# Nanobody substitutions against a PEGA domain-containing protein

The target is a PEGA domain-containing protein from Bacteria candidate phyla.

Target sequence: MIAFGGYSLWLASKNKKKVQAFLDQNPNAAKVYIKNKIGALGSGSLGVYSVDGEARNMVMMFSEGTKTGFYLTPGAHTITVGYQKTRASLVYQSVNTTYEPTELEIEVEAYKTYQLSFNEKEEHFDFEEKN

Starting nanobody, numbered sequentially along the chain: QVQLVESGGGSVQPGESLRLSCQASGRTISDFTMAWYRQAPGKQRELVARITSRGSTKYGDSAWGRFTISRDNTRNTVYLQMTSLNVEDTAVYYCNGQGILRGGDSKLEEYWGRGTQVTVSS

Predicted complex (target, then binder):
Amino acid sequence: MIAFGGYSLWLASKNKKKVQAFLDQNPNAAKVYIKNKIGALGSGSLGVYSVDGEARNMVMMFSEGTKTGFYLTPGAHTITVGYQKTRASLVYQSVNTTYEPTELEIEVEAYKTYQLSFNEKEEHFDFEEKN
Amino acid sequence: QVQLVESGGGSVQPGESLRLSCQASGRTISDFTMAWYRQAPGKQRELVARITSRGSTKYGDSAWGRFTISRDNTRNTVYLQMTSLNVEDTAVYYCNGQGILRGGDSKLEEYWGRGTQVTVSS
């Protein structure tokens, strides 16, 4: 039975085709990078769970080496995002914190690039335009 | 700075209706997503209804079909019309406001009201 390995490759191929079809129909799409945190004291992972009510598997995700992100059509969107951090403990344990999913209203412009991140000190999401 | 003040809470019998109001001050809410949350004793706070700056609405499972959120930006007010109330709707109801993120400002603005009690009992 080769369904496990073949099924995974088939899913990756379908997802890539889906994103390419989206870009073919939306050449003016905005690009949003997701900033994760990796450091000596721990890590932080930002997840996008939905866009405009569509589940994660319908989000137009991309990977560029160590960077990940998603595409959006120009205009306003409602996204559901979450954040999880893991901190190295003082000696004997790690501590995981999972923040409740949050709905954000964001607005993007055609051809623009943005970055979505979480400020752990202030405990809020940041949304910044990149050049 | 935005201040949100809820009103319209009270005690009602099952099957009755109630209208909550949330008056904002300090800034106009025209560029805010507004919401109602509720929290019953011993339970986690849950979304009741949400209305975006463009007027798009979303309802929590317990509110679907019975409650209506609306906004009047000229009065800087958000409403929750509740109908067909039952004892499980007993909770403190909170108004919430959240600013739109446009990429030029890295700060999320979020404000909460103090809440208004709704009690449904026979």

All structures and binding changes here are computational predictions, not measurements.

## The middle of CDR3

Problem: What does D105->Y do in the nanobody's CDR3?

Solution: Predicted binding is reduced. D105 has no steady target contact, and the tyrosine variant has no reliable pose, so contacts cannot explain the loss.

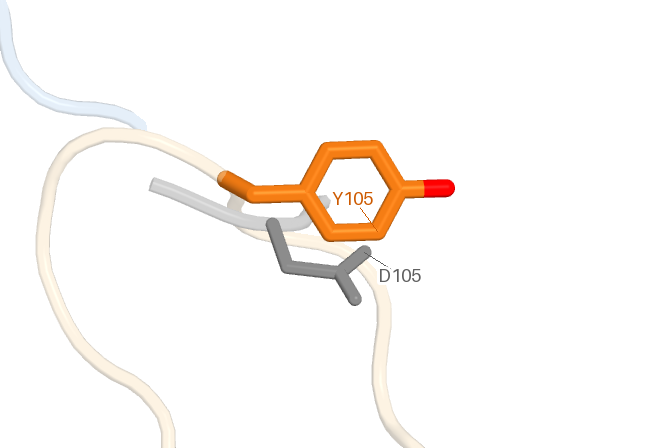
D105->Y, with no target residue close enough to draw; close-ups show old side chains in gray, new ones in orange and target residues in blue. In every panel, a dashed line is a polar contact in that particular model; the text follows the consensus of the predictions, so the two can differ.

Problem: How does R102->H in CDR3 fare?

Solution: It is computed to be unfavorable. R102 rests against target E107 and forms a salt bridge with it. Shorter, mostly neutral histidine probably cannot replace that pairing, though its pose is uncertain.

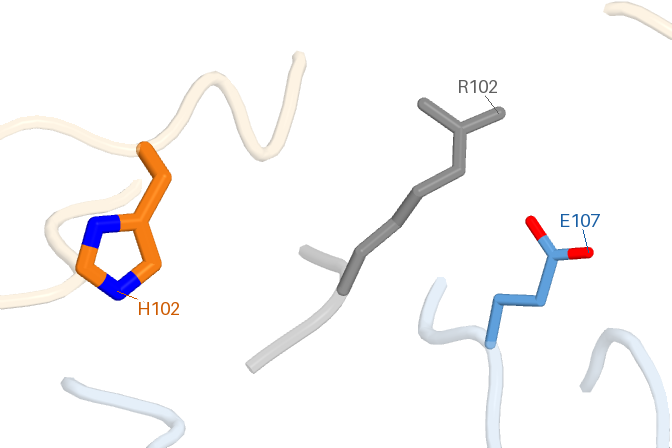
R102->H beside target E107.

Problem: What follows from T33->S in CDR1 with G104->K in CDR3?

Solution: Predicted binding is greatly improved, and this becomes the best design so far. Where glycine had no steady contact, K104 forms salt bridges with target E109 and E129, despite the like charge of target K112 nearby. S33 gives up threonine's hydrogen bond to target E105, and nanobody L108 leaves target L104. The new charge pairing plausibly drives the gain, but neither substitution is tested alone.

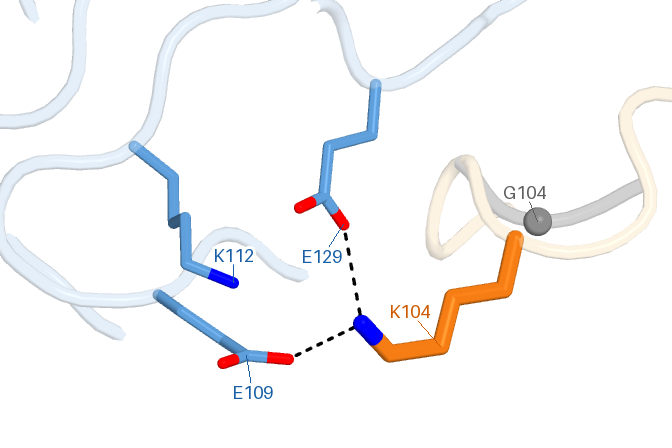
G104->K with target E109, K112 and E129.

## CDR2 and the length of CDR3

Problem: What happens with R50->N in CDR2 and D105->Y in CDR3?

Solution: The pair is predicted to be severely damaging. R50 only grazes target E103 at this stage, and D105 has no lasting contact. Asparagine removes a positive charge near a glutamate, but without a dependable pose the cause stays open.

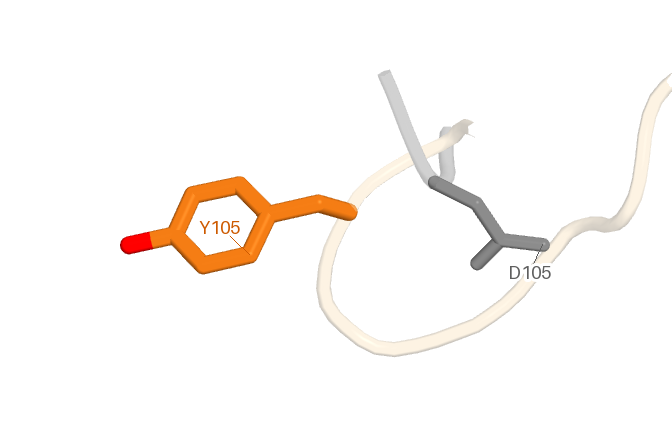
D105->Y, with no target residue within drawing range.

Problem: What does D105->Y do alone, now that the nanobody carries S33 and K104?

Solution: The predicted effect is strongly negative. Again no contact of D105 explains it, and the variant cannot be placed reliably. The previous round's loss therefore need not come from R50->N.

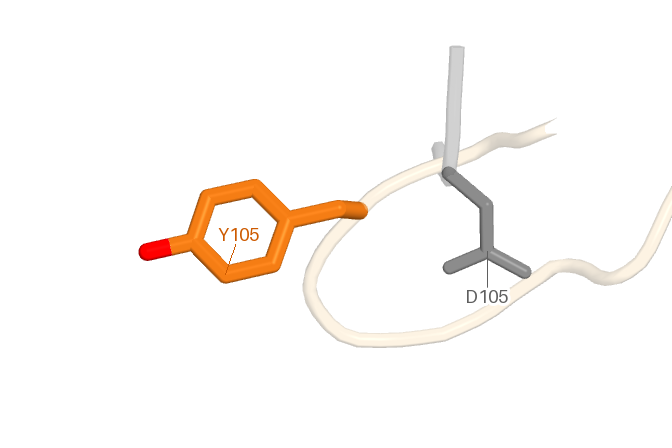
D105->Y, with no target residue near enough to show.

Problem: How do G99->L and S106->Q in CDR3 fare together?

Solution: This variant is less likely to bind, by the model. Nanobody position 99 skims target E105 before and after, while Q106 loses serine's faint contact with target D126 and F127. The added bulk finds no new partner.

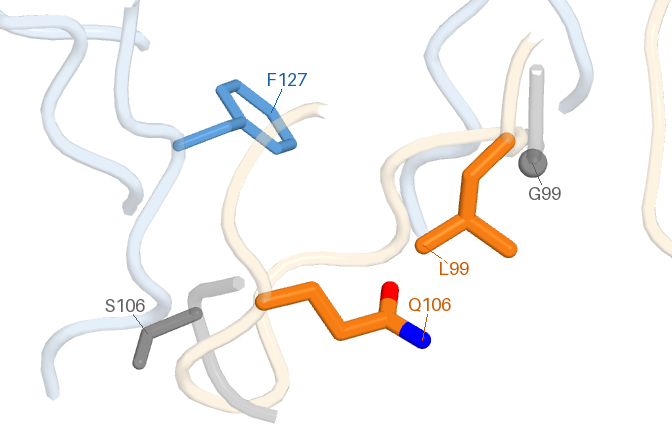
G99->L and S106->Q with target F127.

Problem: What is the effect of L101->F with G103->A in CDR3?

Solution: Predicted binding is sharply reduced. L101 lies against target L104, I106 and F127, and its backbone hydrogen-bonds to those of target E105 and E107. G103 pairs its backbone with target E129. Larger side chains may disrupt this close fit, but the pose is unresolved and the blame cannot be divided.

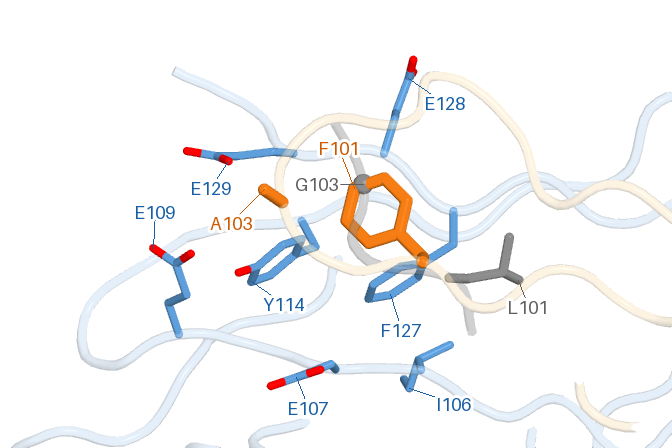
L101->F and G103->A near target I106, E107, Y114, F127 and E129.

Problem: What comes of combining D105->Y and L108->S in CDR3?

Solution: The combination is computed to be favorable and becomes the best design so far. Neither old residue had a steady contact. Y105 now lies against target D126 and hydrogen-bonds to it. S108 nestles against target L104 and F125, hydrogen-bonding to the F125 backbone through both its own backbone and its hydroxyl. Nanobody K104 takes over from G103 in backbone pairing with target E129, and nanobody Q98 meets target L104, while I100 leaves target I106.

Since D105->Y alone is unfavorable, serine may let the loop settle along the target strand where tyrosine becomes useful. L108->S is not tested alone.

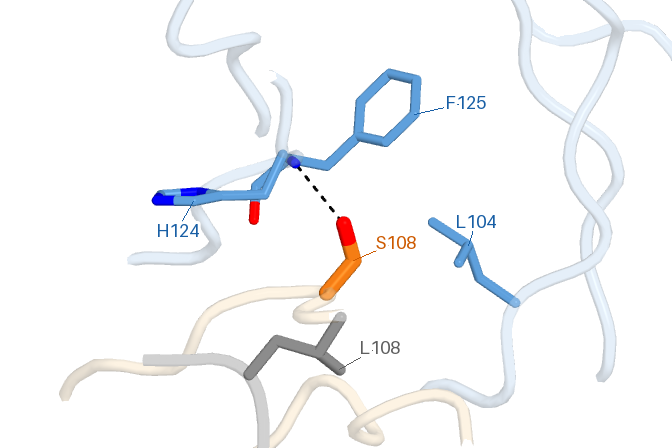
L108->S with target L104, H124 and F125.

Problem: What does S108->Y do in CDR3?

Solution: It is predicted to be highly damaging. No trustworthy pose remains. The large ring probably cannot fit where serine sits against target L104 and bonds to the backbone of target F125.

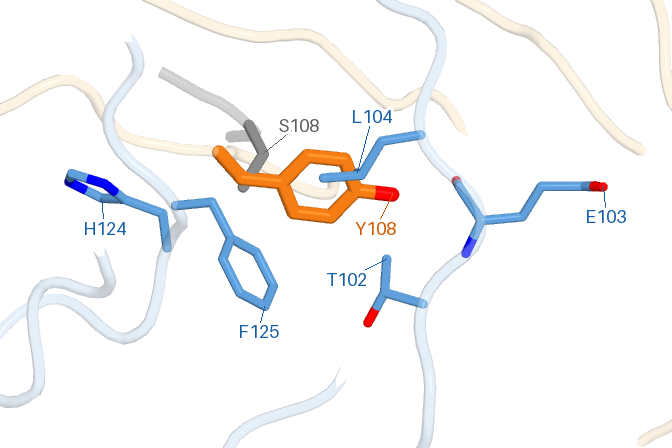
S108->Y near target L104, H124 and F125.

## The loops facing the acidic strands

Problem: How do S53->K and K58->H in CDR2 fare?

Solution: The variant is far less likely to bind, by the model. K53 gains a salt bridge with target E107 but loses serine's hydrogen bonds to target E105. H58 loses lysine's salt bridge with target E103. Nanobody Q98 and S108 also leave target L104. The new contacts apparently cannot repay these losses.

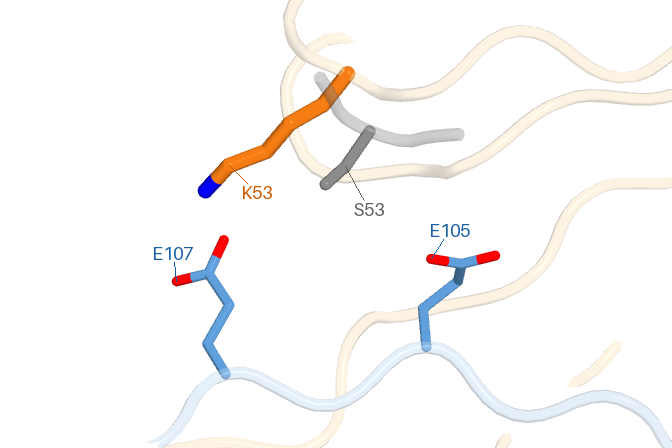
S53->K with target E105 and E107.

Problem: What follows from S106->Q with K107->R in CDR3?

Solution: The predicted effect is negative. Q106 keeps the backbone pairing with target F127, and R107 stays against target H124 while adding a salt bridge to target E122. However, nanobody K104 loses its packing against target E129, and Q98 and S108 leave target L104. The longer side chains may shift the loop.

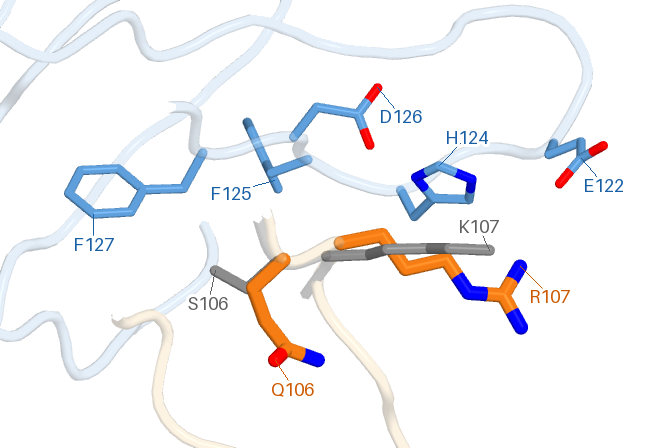
S106->Q and K107->R with target E122, H124 and F127.

Problem: What is the effect of L101->V in CDR3?

Solution: It is computed to be strongly unfavorable. Leucine reaches target L104, I106 and F127. Valine is also hydrophobic, but is shorter and branches nearer the backbone, so it probably fills this patch poorly. Its pose is uncertain.

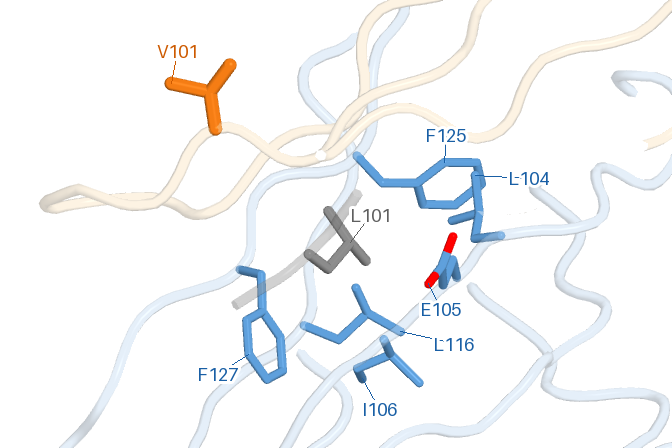
L101->V near target L104, I106 and F127.

Problem: What happens with T52->N in CDR2 and G103->E in CDR3?

Solution: Predicted binding is greatly reduced, with no reliable pose. T52 only brushes target T78 and E105, and G103 brushes target Y114, F127 and E129. Glutamate could crowd the loop or repel target E129, but its role is not isolated.

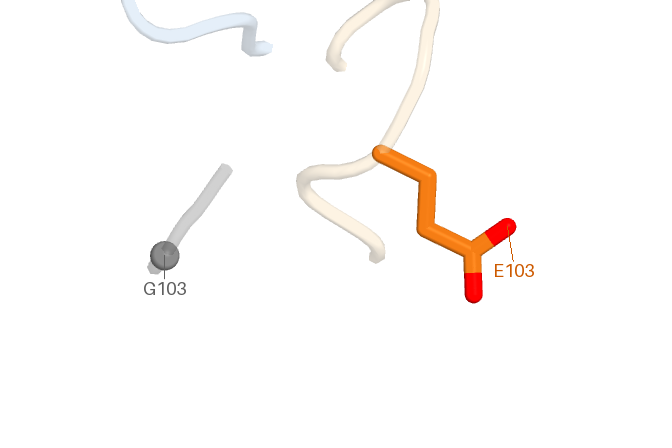
G103->E, with no target residue close enough to draw.

## CDR3 and its neighboring loops

Problem: What does G99->P do near the base of CDR3?

Solution: It is predicted to be advantageous and is carried forward. Neither residue has a steady target contact, but neighboring I100 now packs against target I106 and E107, although nanobody Q98 and S108 leave target L104. Proline restricts the backbone and may hold the loop in a suitable shape.

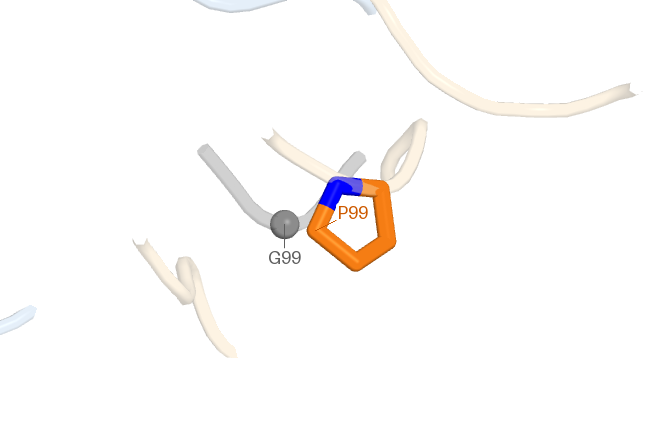
G99->P, with no target residue within drawing range.

Problem: How does S33->A in CDR1 fare?

Solution: Predicted binding is essentially unchanged, and S33 stays. Both residues just graze target E105, so the hydroxyl appears to add little.

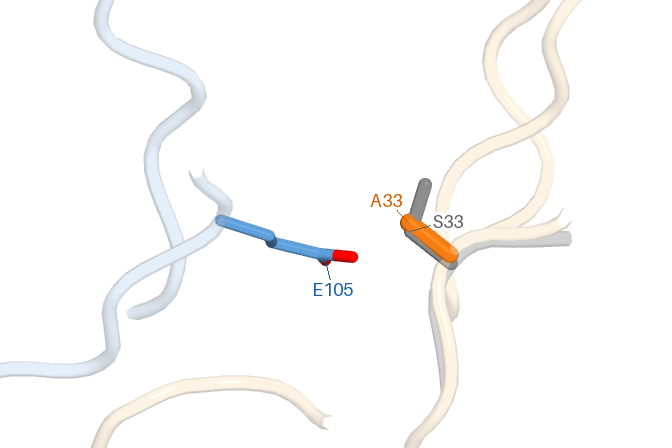
S33->A beside target E105.

Problem: What is the effect of S106->N in CDR3?

Solution: The variant is less likely to bind, by the model. Backbone pairing with target F127 survives, but nanobody K104 loses its packing and salt bridge with target E129. As in the glutamine variants, a larger side chain here may disturb the loop's fit.

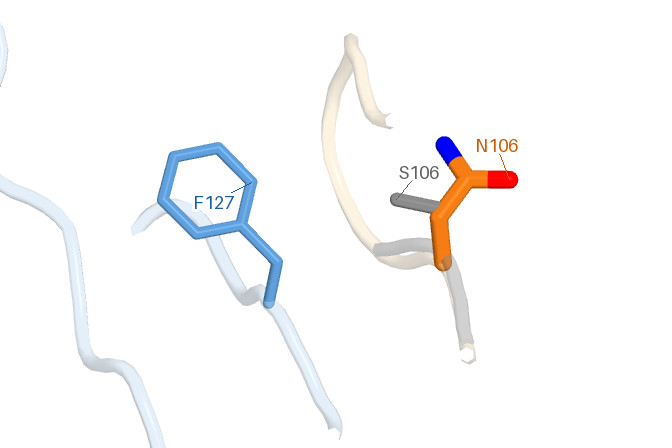
S106->N beside target F127.

Problem: What comes of G103->S with S108->G in CDR3?

Solution: The predicted effect is strongly negative. S103 brushes target Y114 and E129 as glycine did. G108 keeps the backbone pairing with target F125 but loses serine's packing and side-chain hydrogen bond there. Nanobody E109 also meets target H124 and nears the like charge of target E122. The missing hydroxyl is a plausible cause, though not an isolated one.

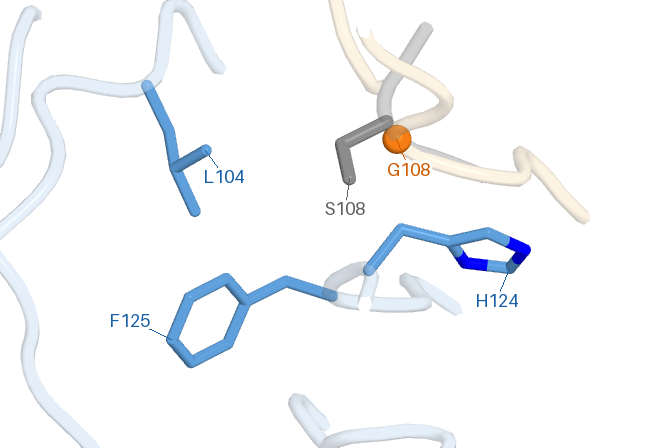
S108->G with target L104, H124 and F125.

Problem: How do R54->L in CDR2 and L101->Y in CDR3 fare?

Solution: Together they are predicted to be severely damaging, and the pose is unresolved. R54 rests on target A76 and forms a salt bridge with target E107, which leucine cannot make. Tyrosine may also be too large and polar for L101's place against target I106 and F127.

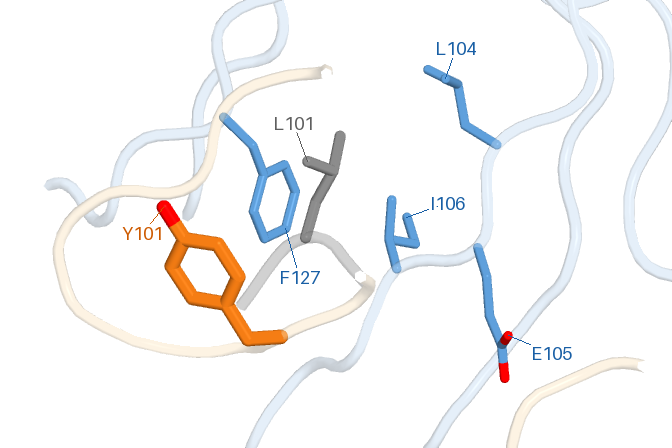
L101->Y near target L104, I106 and F127.

## The whole interface

The best design overall carries T33->S, G99->P, G104->K, D105->Y and L108->S. It has a confidently modelled interface, and predicted binding is greatly improved over the start.

Final nanobody: QVQLVESGGGSVQPGESLRLSCQASGRTISDFSMAWYRQAPGKQRELVARITSRGSTKYGDSAWGRFTISRDNTRNTVYLQMTSLNVEDTAVYYCNGQPILRGKYSKSEEYWGRGTQVTVSS

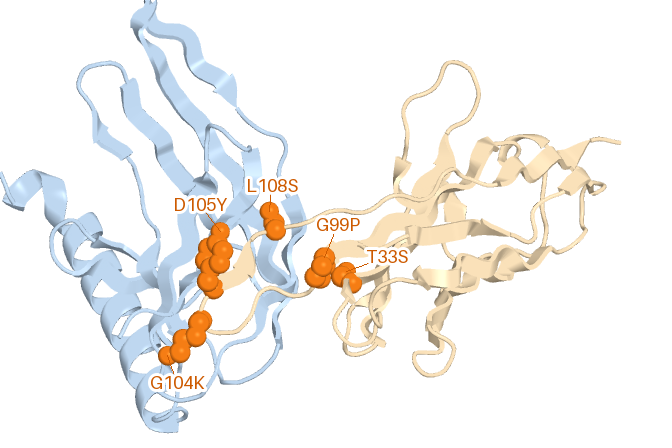
The final complex, with the target in pale blue, the nanobody in pale orange and side chains that differ from the start as orange spheres.

The predictions favor a CDR3 that pairs its backbone with the target's strands: nanobody L101 with target E105 and E107, and nanobody K104, S106 and S108 with target E129, F127 and F125. They favor leucine at 101 against target I106 and F127, proline at 99 to support I100's packing, and small serines at 106 and 108. Y105 meets target D126 and E128, but is favored only alongside S108.

The target's glutamates are matched by positive nanobody side chains: R50 and K58 at target E103, R54 and R102 at target E107, and K104 at target E129. Nanobody S53 supplies hydrogen bonds to target E105, while position 33 accepts serine or alanine.

The predictions argue against resizing L101, enlarging S106 or S108, or giving up an established salt bridge. Keeping G103 is also prudent, although its replacements are only tested with other substitutions.